Interviewer: The target is the cyclin-dependent kinases regulatory subunit from Ceraceosorus: MAARAQPRAGGAAAGAAAGQQAAQAQAAQAQARRERAAEPTWEDYVNRIHYSDHYSDDEWQYRHVIIPKGMLKQLPKEYFDSEEPEVLRILKENEWRSIGIQQSMGWVHYEVHAPEPHILLFRRPKPAA

The starting design is a 63-residue minibinder: MRELFRRLWRLGREAMERDDEEAFEKAMAVVEALLSDRGLRPRARAMLGIWSDYYERRRRRRQ

Predicted complex (target, then binder):
Amino acid sequence: MAARAQPRAGGAAAGAAAGQQAAQAQAAQAQARRERAAEPTWEDYVNRIHYSDHYSDDEWQYRHVIIPKGMLKQLPKEYFDSEEPEVLRILKENEWRSIGIQQSMGWVHYEVHAPEPHILLFRRPKPAA
Amino acid sequence: MRELFRRLWRLGREAMERDDEEAFEKAMAVVEALLSDRGLRPRARAMLGIWSDYYERRRRRRQ
């Protein structure tokens, strides 16, 4: 109960019965922690983001960014389309940066890839020749 | 138009999963033809880009 990681709140119940109940509660909390630790952290998800090579036409430079499906599942509901909630709506720069996507200025989330909603489609203007 | 791209996506993905090179090349050819349409070009470009990326990543895993 009074393990180093526990808060130092005031008076805990004393006695053998209270000690056993506290130990069972600590065991249950440790089990829940181990179960959570088996899941990827947000940093693990961010490290798994795949950034494609660039491709282009005469006007635009393009790329796509593939986020882990587990990351997609944990995004705020506000990032999803209101009528088709399994796909993202078009995100503003601050929104897709908040996911953990790291890329230079100028990229615009321009289209939804509904068949695989964890793929975000980006483009930016090509520099003038 | 979303229905067309959804169908083409499925055809190409299934062809890749089956290792059916002929079916994949046919799906690619249809999508490549859509690049000439200014309204469809961004979606066609994206689909080709994703398929190329998938093919390259599969090749790396096999090596």

How does it sit on the target?

Designer: Every structure and effect here is predicted by a model, with no binding measurements behind it. The binder lays helix 3 across the target's strands and neighbouring loops. Its A46 rests on target L121, and its I50 nestles among target H64, H113 and I119. Binder D53 hydrogen-bonds to target H50 and H64, and binder R57 also leans on that H50.

Earlier in the helix, binder P42 meets target Y110, R43 forms a salt bridge with target E111, and R45 lies against target Y55 and Y62. From helix 1, W9 touches target H113, P115 and E116, while R13 pairs with that glutamate.

Interviewer: What happens with the binder mutation I50F?

Designer: The mutant is far less likely to bind, by the model. Isoleucine fits among target H64, H113 and I119, but with phenylalanine the binder has no reliable placement. The rigid ring may be the wrong shape for that space.

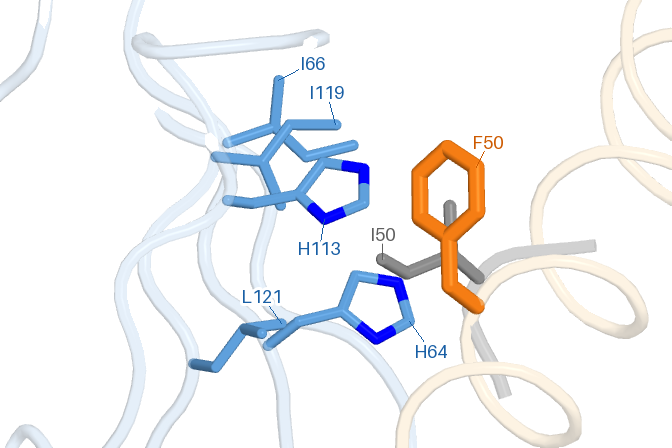
I50F is shown with the old side chain gray, the new one orange, and target H64, I66, H113, I119 and L121 blue. In every panel, a dashed line is a polar contact in that particular model; the discussion ignores those that don't recur across predictions.

Interviewer: And A46I, one turn earlier?

Designer: The model makes binding less likely. Alanine sits directly against target L121, and the mutant's position is uncertain. A branched side chain plausibly holds the helix too far from the strand, so the starting design remains the current lead.

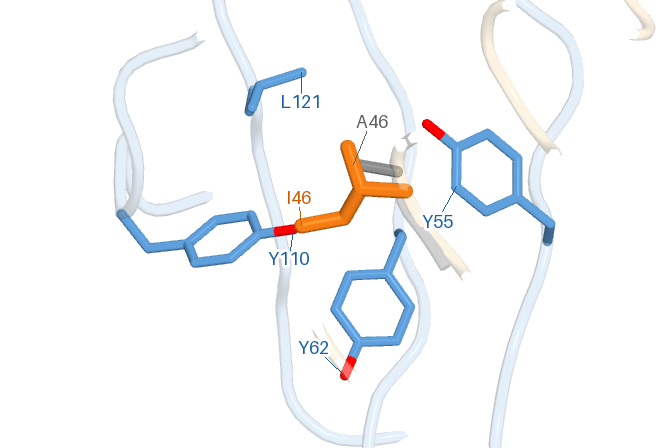
A46I is shown with target Y55, Y62, Y110 and L121.

Interviewer: What about a charge, with I50K?

Designer: Predicted binding becomes far less likely. No dependable arrangement replaces isoleucine's fit against target H64, H113 and I119. Burying a charge there probably costs too much, since lysine must shed water to enter.

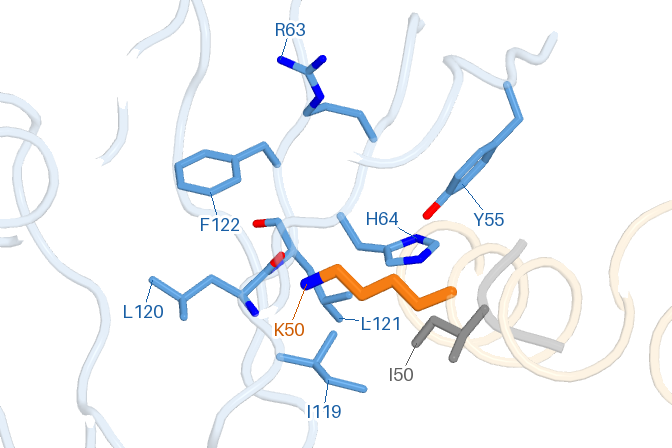
I50K is overlaid on the earlier design's pose, near target Y55, H64, I119 and L121.

Interviewer: On helix 1, what does W9H do?

Designer: This mutant is more likely to bind, by the model, and becomes the current lead. Histidine keeps tryptophan's contacts with target P115 and E116 and gives up target H113. A smaller, more polar ring may suit this acidic loop, though the contacts alone don't explain the gain.

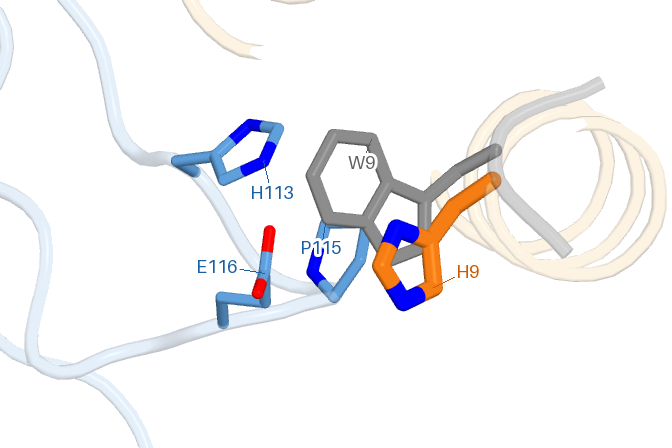
W9H appears beside target H113, P115 and E116.

Interviewer: How does D53L compare with that?

Designer: It is far less likely to bind, according to the model. Aspartate hydrogen-bonds to target H50 and H64, whereas the leucine mutant cannot be placed with confidence. Leucine's side chain cannot form such bonds, which suggests the histidines need a polar partner.

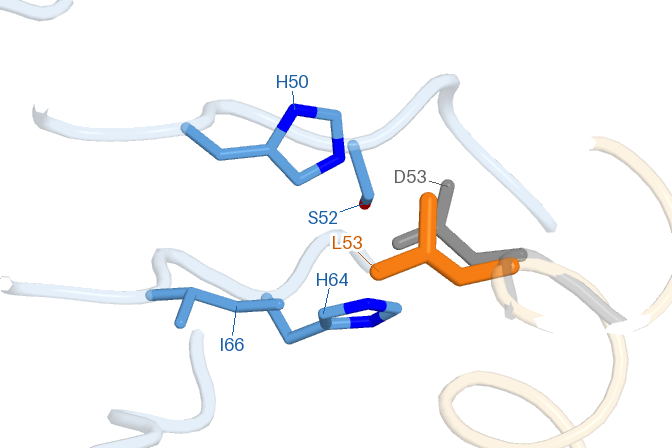
D53L is laid onto the earlier design's pose, with target H50, S52, H64 and I66.

Interviewer: What about P42R and R59K together?

Designer: The model rates the pair more likely to bind, and both carry forward. Where proline simply touches target Y110, arginine hydrogen-bonds to that residue's backbone and forms a salt bridge with target E111, despite approaching the positive target R123. Binder R45 loses its contact with target Y55. Position 59 has no lasting contact either way, so P42R is the likelier cause, but neither mutation is tested alone.

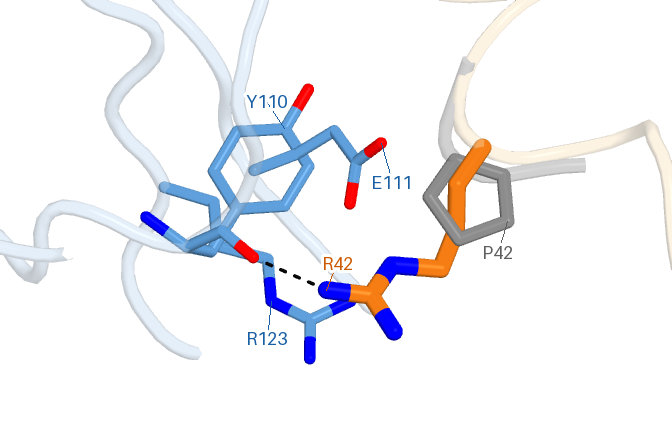
P42R is drawn with target Y110, E111 and R123.

Interviewer: What comes of R57M?

Designer: Binding is about as likely as before in the model, so the current lead stands. Methionine still lies against target H50 but lacks the hydrogen bond arginine now makes there. Binder R2 also stops resting on target E84. Neither contact seems essential.

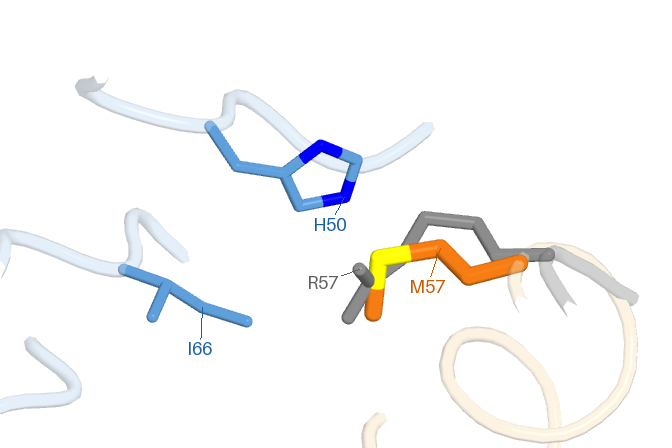
R57M is shown near target H50 and I66.

Interviewer: And R42V combined with A46S?

Designer: That mutant is far less likely to bind, by the model. Valine touches target Y110 but loses the backbone hydrogen bond and the bridge to target E111. Serine stays on target L121 and adds a hydrogen bond to target Y110. Binder R2 and R6 also lose packing against the target's loops. The new bond apparently cannot cover the losses, though the blame can't be divided between the mutations.

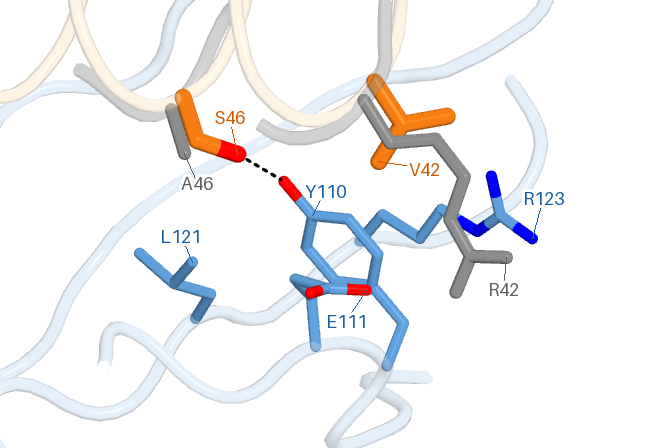
R42V and A46S appear with target Y110, E111, L121 and R123.

Interviewer: Back at position 57, how does R57H fare?

Designer: The prediction is that it's less likely to bind. Histidine loses both the hydrogen bond and the packing with target H50. Binder R2 loses packing on target E84 too, but that also happens with methionine at no evident cost. Reaching target H50 therefore seems to be what matters.

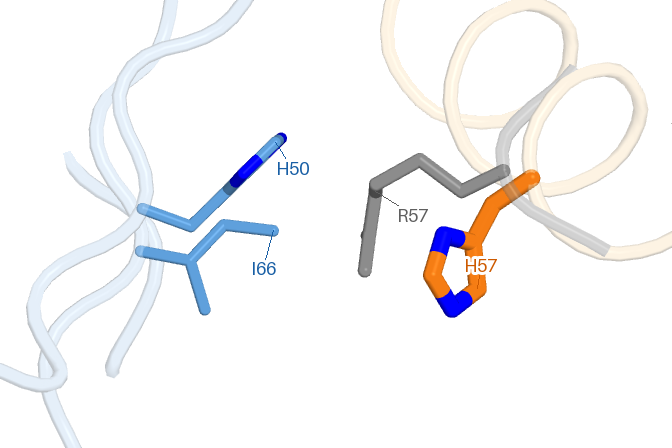
R57H is drawn beside target H50 and I66.

Interviewer: What does D53E do?

Designer: It leaves the modelled likelihood of binding about level, and isn't kept. Glutamate preserves the hydrogen bonds to target H50 and H64 and also reaches target S52. Binder R42 gains packing on target Y110, while binder R57 lets go of target H50. Set beside leucine, this suggests the carboxylate matters more than its exact reach.

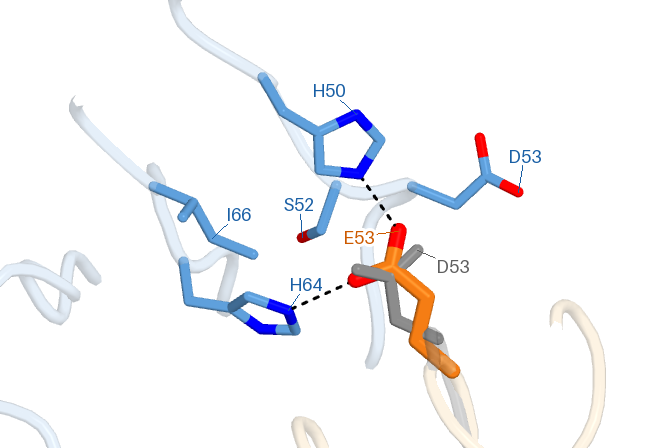
Binder mutation D53E is shown with the target's H50, S52, D53, H64 and I66.

Interviewer: And R6N, on helix 1?

Designer: By the model, binding is less likely. In the current lead, R6 forms a salt bridge with target E84 and lies along target P115. The short, neutral asparagine only grazes that proline, and binder R2 loses packing on target E84 and A114. Both charge and length may contribute.

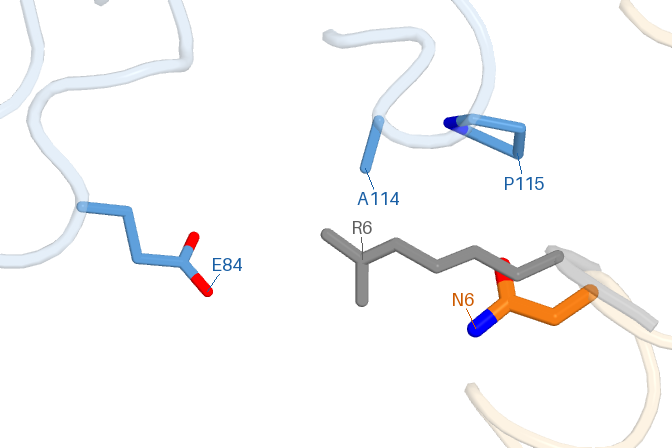
R6N appears with target E84, A114 and P115.

Interviewer: What about its neighbour, with F5L?

Designer: The model finds this mutant far less likely to bind. Phenylalanine only brushes target P115, and leucine makes no consistent contact. Elsewhere, binder D53 gains target S52, but binder R2 loses its hold on target E84 and A114, salt bridge included. The ring may help position helix 1, since its own contact hardly explains so large a drop.

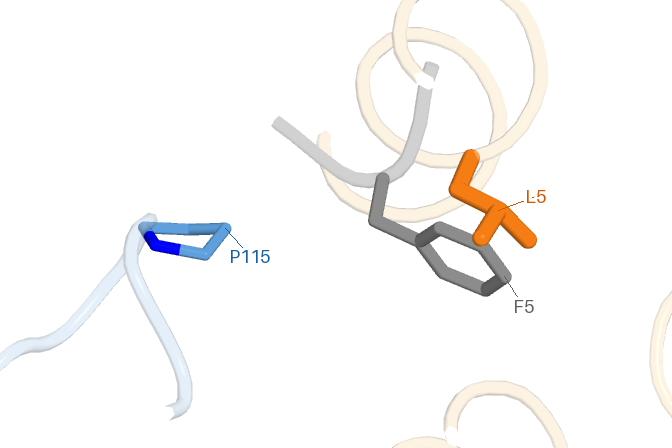
F5L is shown next to target P115.

Interviewer: How about G12L?

Designer: The predicted chance of binding is essentially unchanged, so glycine stays. Neither residue holds a contact with the target. Binder Y54 picks up target I66 and E116, while binder R2 loses packing on target E84 and binder R57 loses its hydrogen bond to target H50. Those shifts may cancel.

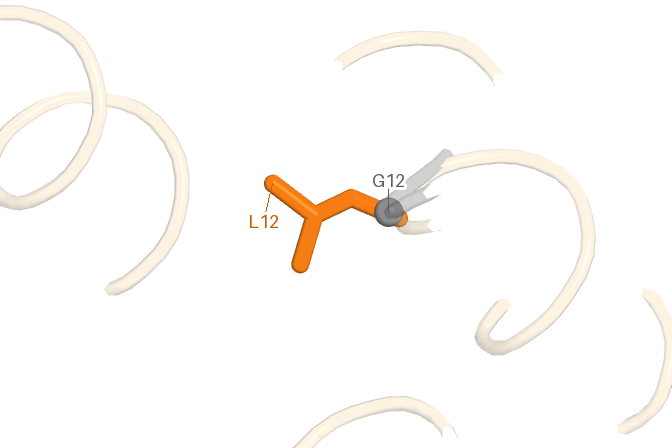
G12L is shown with no target residue close enough to draw.

Interviewer: What happens with M47Y?

Designer: Binding is far less likely, the model says. Methionine skims target H113 and P115, whereas tyrosine presses on that histidine. Binder I50 gains target L121, but binder R2 loses packing on target E84 and A114, as does binder R6 on target P115. The bulky ring may wedge helix 1 away from those loops.

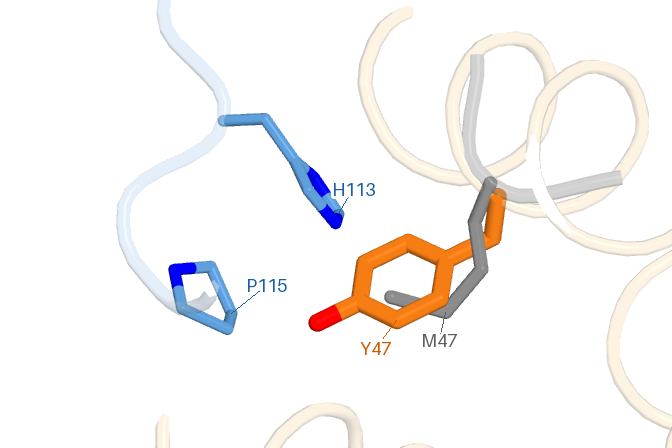
M47Y is drawn with target H113 and P115.

Interviewer: And G49A?

Designer: The mutant is more likely to bind, by the model, and becomes the current lead. Glycine scarcely reaches target Y55 and H64, while alanine's methyl group settles on the tyrosine. Binder R42 gains packing on target Y110, and binder R45 a hydrogen bond to target Y62. Alanine probably fills a small gap, and it may also steady the helix.

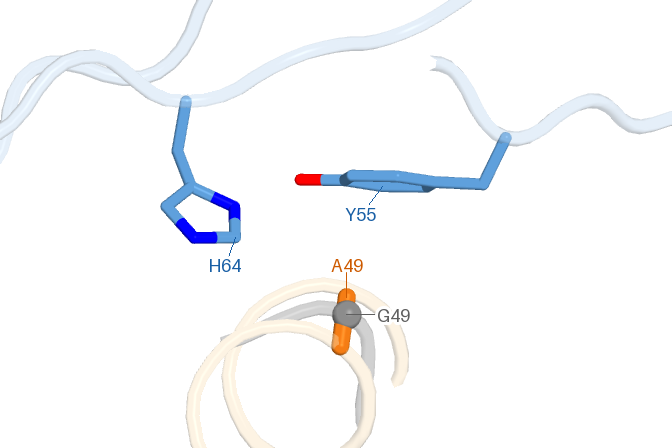
G49A appears beside target Y55 and H64.

Interviewer: What do R2M and R45E do together?

Designer: They make predicted binding far less likely. Methionine loses arginine's salt bridge to target E84 and its contact with target A114. At position 45, arginine pairs with target D57 and bonds to target Y62, whereas glutamate puts a negative charge beside that aspartate. Binder H9 does gain a hydrogen bond to target E116. Either lost charge pair could be responsible for the drop.

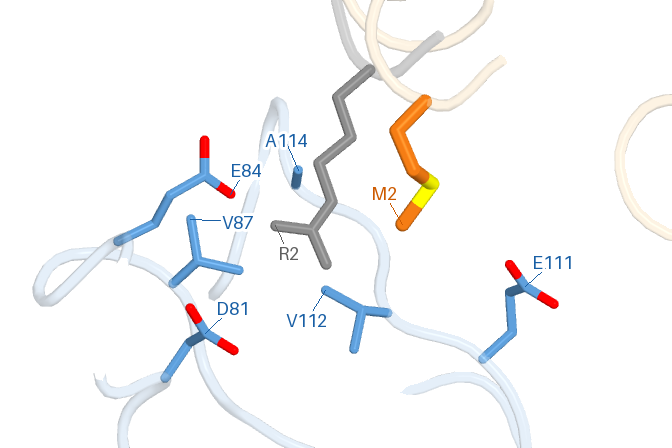
R2M is shown with target D81, E84, V87, E111, V112 and A114.

Interviewer: How does I50N turn out?

Designer: It is far less likely to bind in the model. Isoleucine's contacts with target H64, H113 and I119 give way to an uncertain placement. Asparagine is similar in size but polar, so alongside phenylalanine and lysine it suggests the site needs both hydrophobicity and a suitable shape.

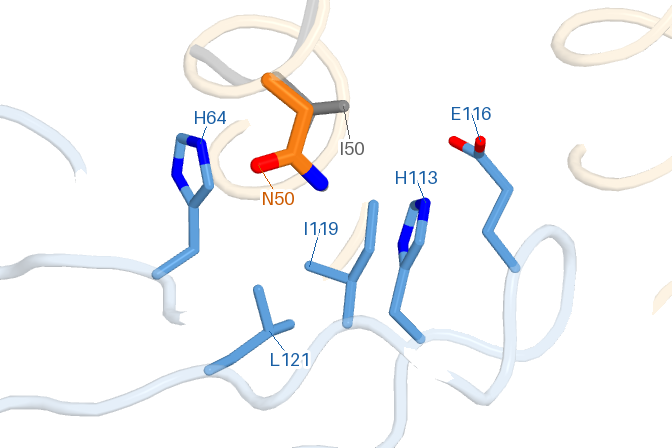
I50N is superimposed on the earlier design's pose, with target H64, H113, E116, I119 and L121.

Interviewer: What about R6Q?

Designer: The model judges it far less likely to bind. In the current lead, R6 bridges to both target E84 and E86. Glutamine keeps the contact with target P115 but forms neither bridge, and binder R45 loses its hydrogen bond to target Y62. As with asparagine, the missing charge looks important.

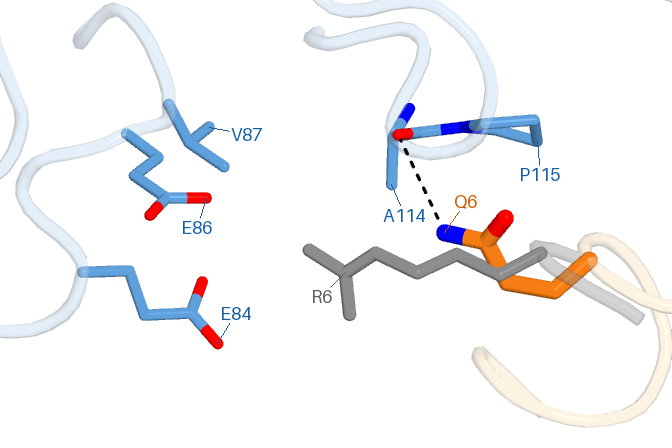
R6Q is drawn with target E84, E86, V87, A114 and P115.

Interviewer: And R2Q?

Designer: Binding becomes far less likely, by the model. Glutamine loses the bridge to target E84 and keeps only a glancing contact with target A114. Binder R6 also loses its bridge to target E84, and binder R43 its packing on target E111. This mutation stands alone, so it supports R2 as an anchor for helix 1.

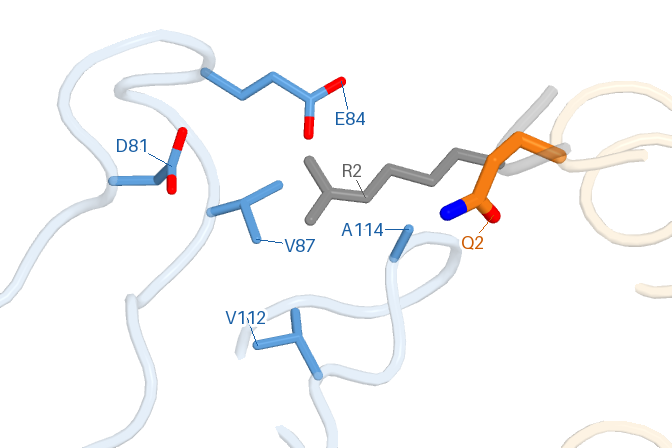
R2Q appears with target D81, E84, V87, V112 and A114.

Interviewer: Which design comes out best overall?

Designer: The one carrying W9H, P42R, G49A and R59K: MRELFRRLHRLGREAMERDDEEAFEKAMAVVEALLSDRGLRRRARAMLAIWSDYYERRKRRRQ

By the model, it is far more likely to bind than the starting design, and its interface is predicted with confidence.

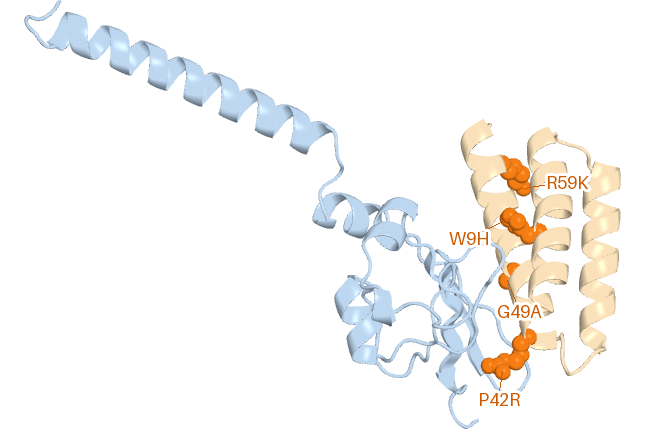
The whole final complex is shown with the target pale blue, the binder pale orange, and side chains that differ from the start as orange spheres.

Interviewer: So what does this target want from a binder?

Designer: The predictions favor a compact, nonpolar centre on helix 3: A46 against target L121, A49 against target Y55, and I50 among target H64, H113 and I119. Beside it, they favor aspartate or glutamate at binder position 53 for target H50 and H64, and a long side chain such as arginine or methionine at 57.

Around that centre, they favor arginines facing the target's acids: R2 and R6 at the target's E84 and E86 loop, R13 at target E116, R43 at target E111 and R45 at target D57. The best design also has R42 bonded to the backbone of target Y110, histidine at 9 and phenylalanine at 5.

They disfavor neutral replacements at binder positions 2 and 6, added bulk at 46 or 47, a nonpolar residue at 53, and aromatic, charged or polar replacements for I50.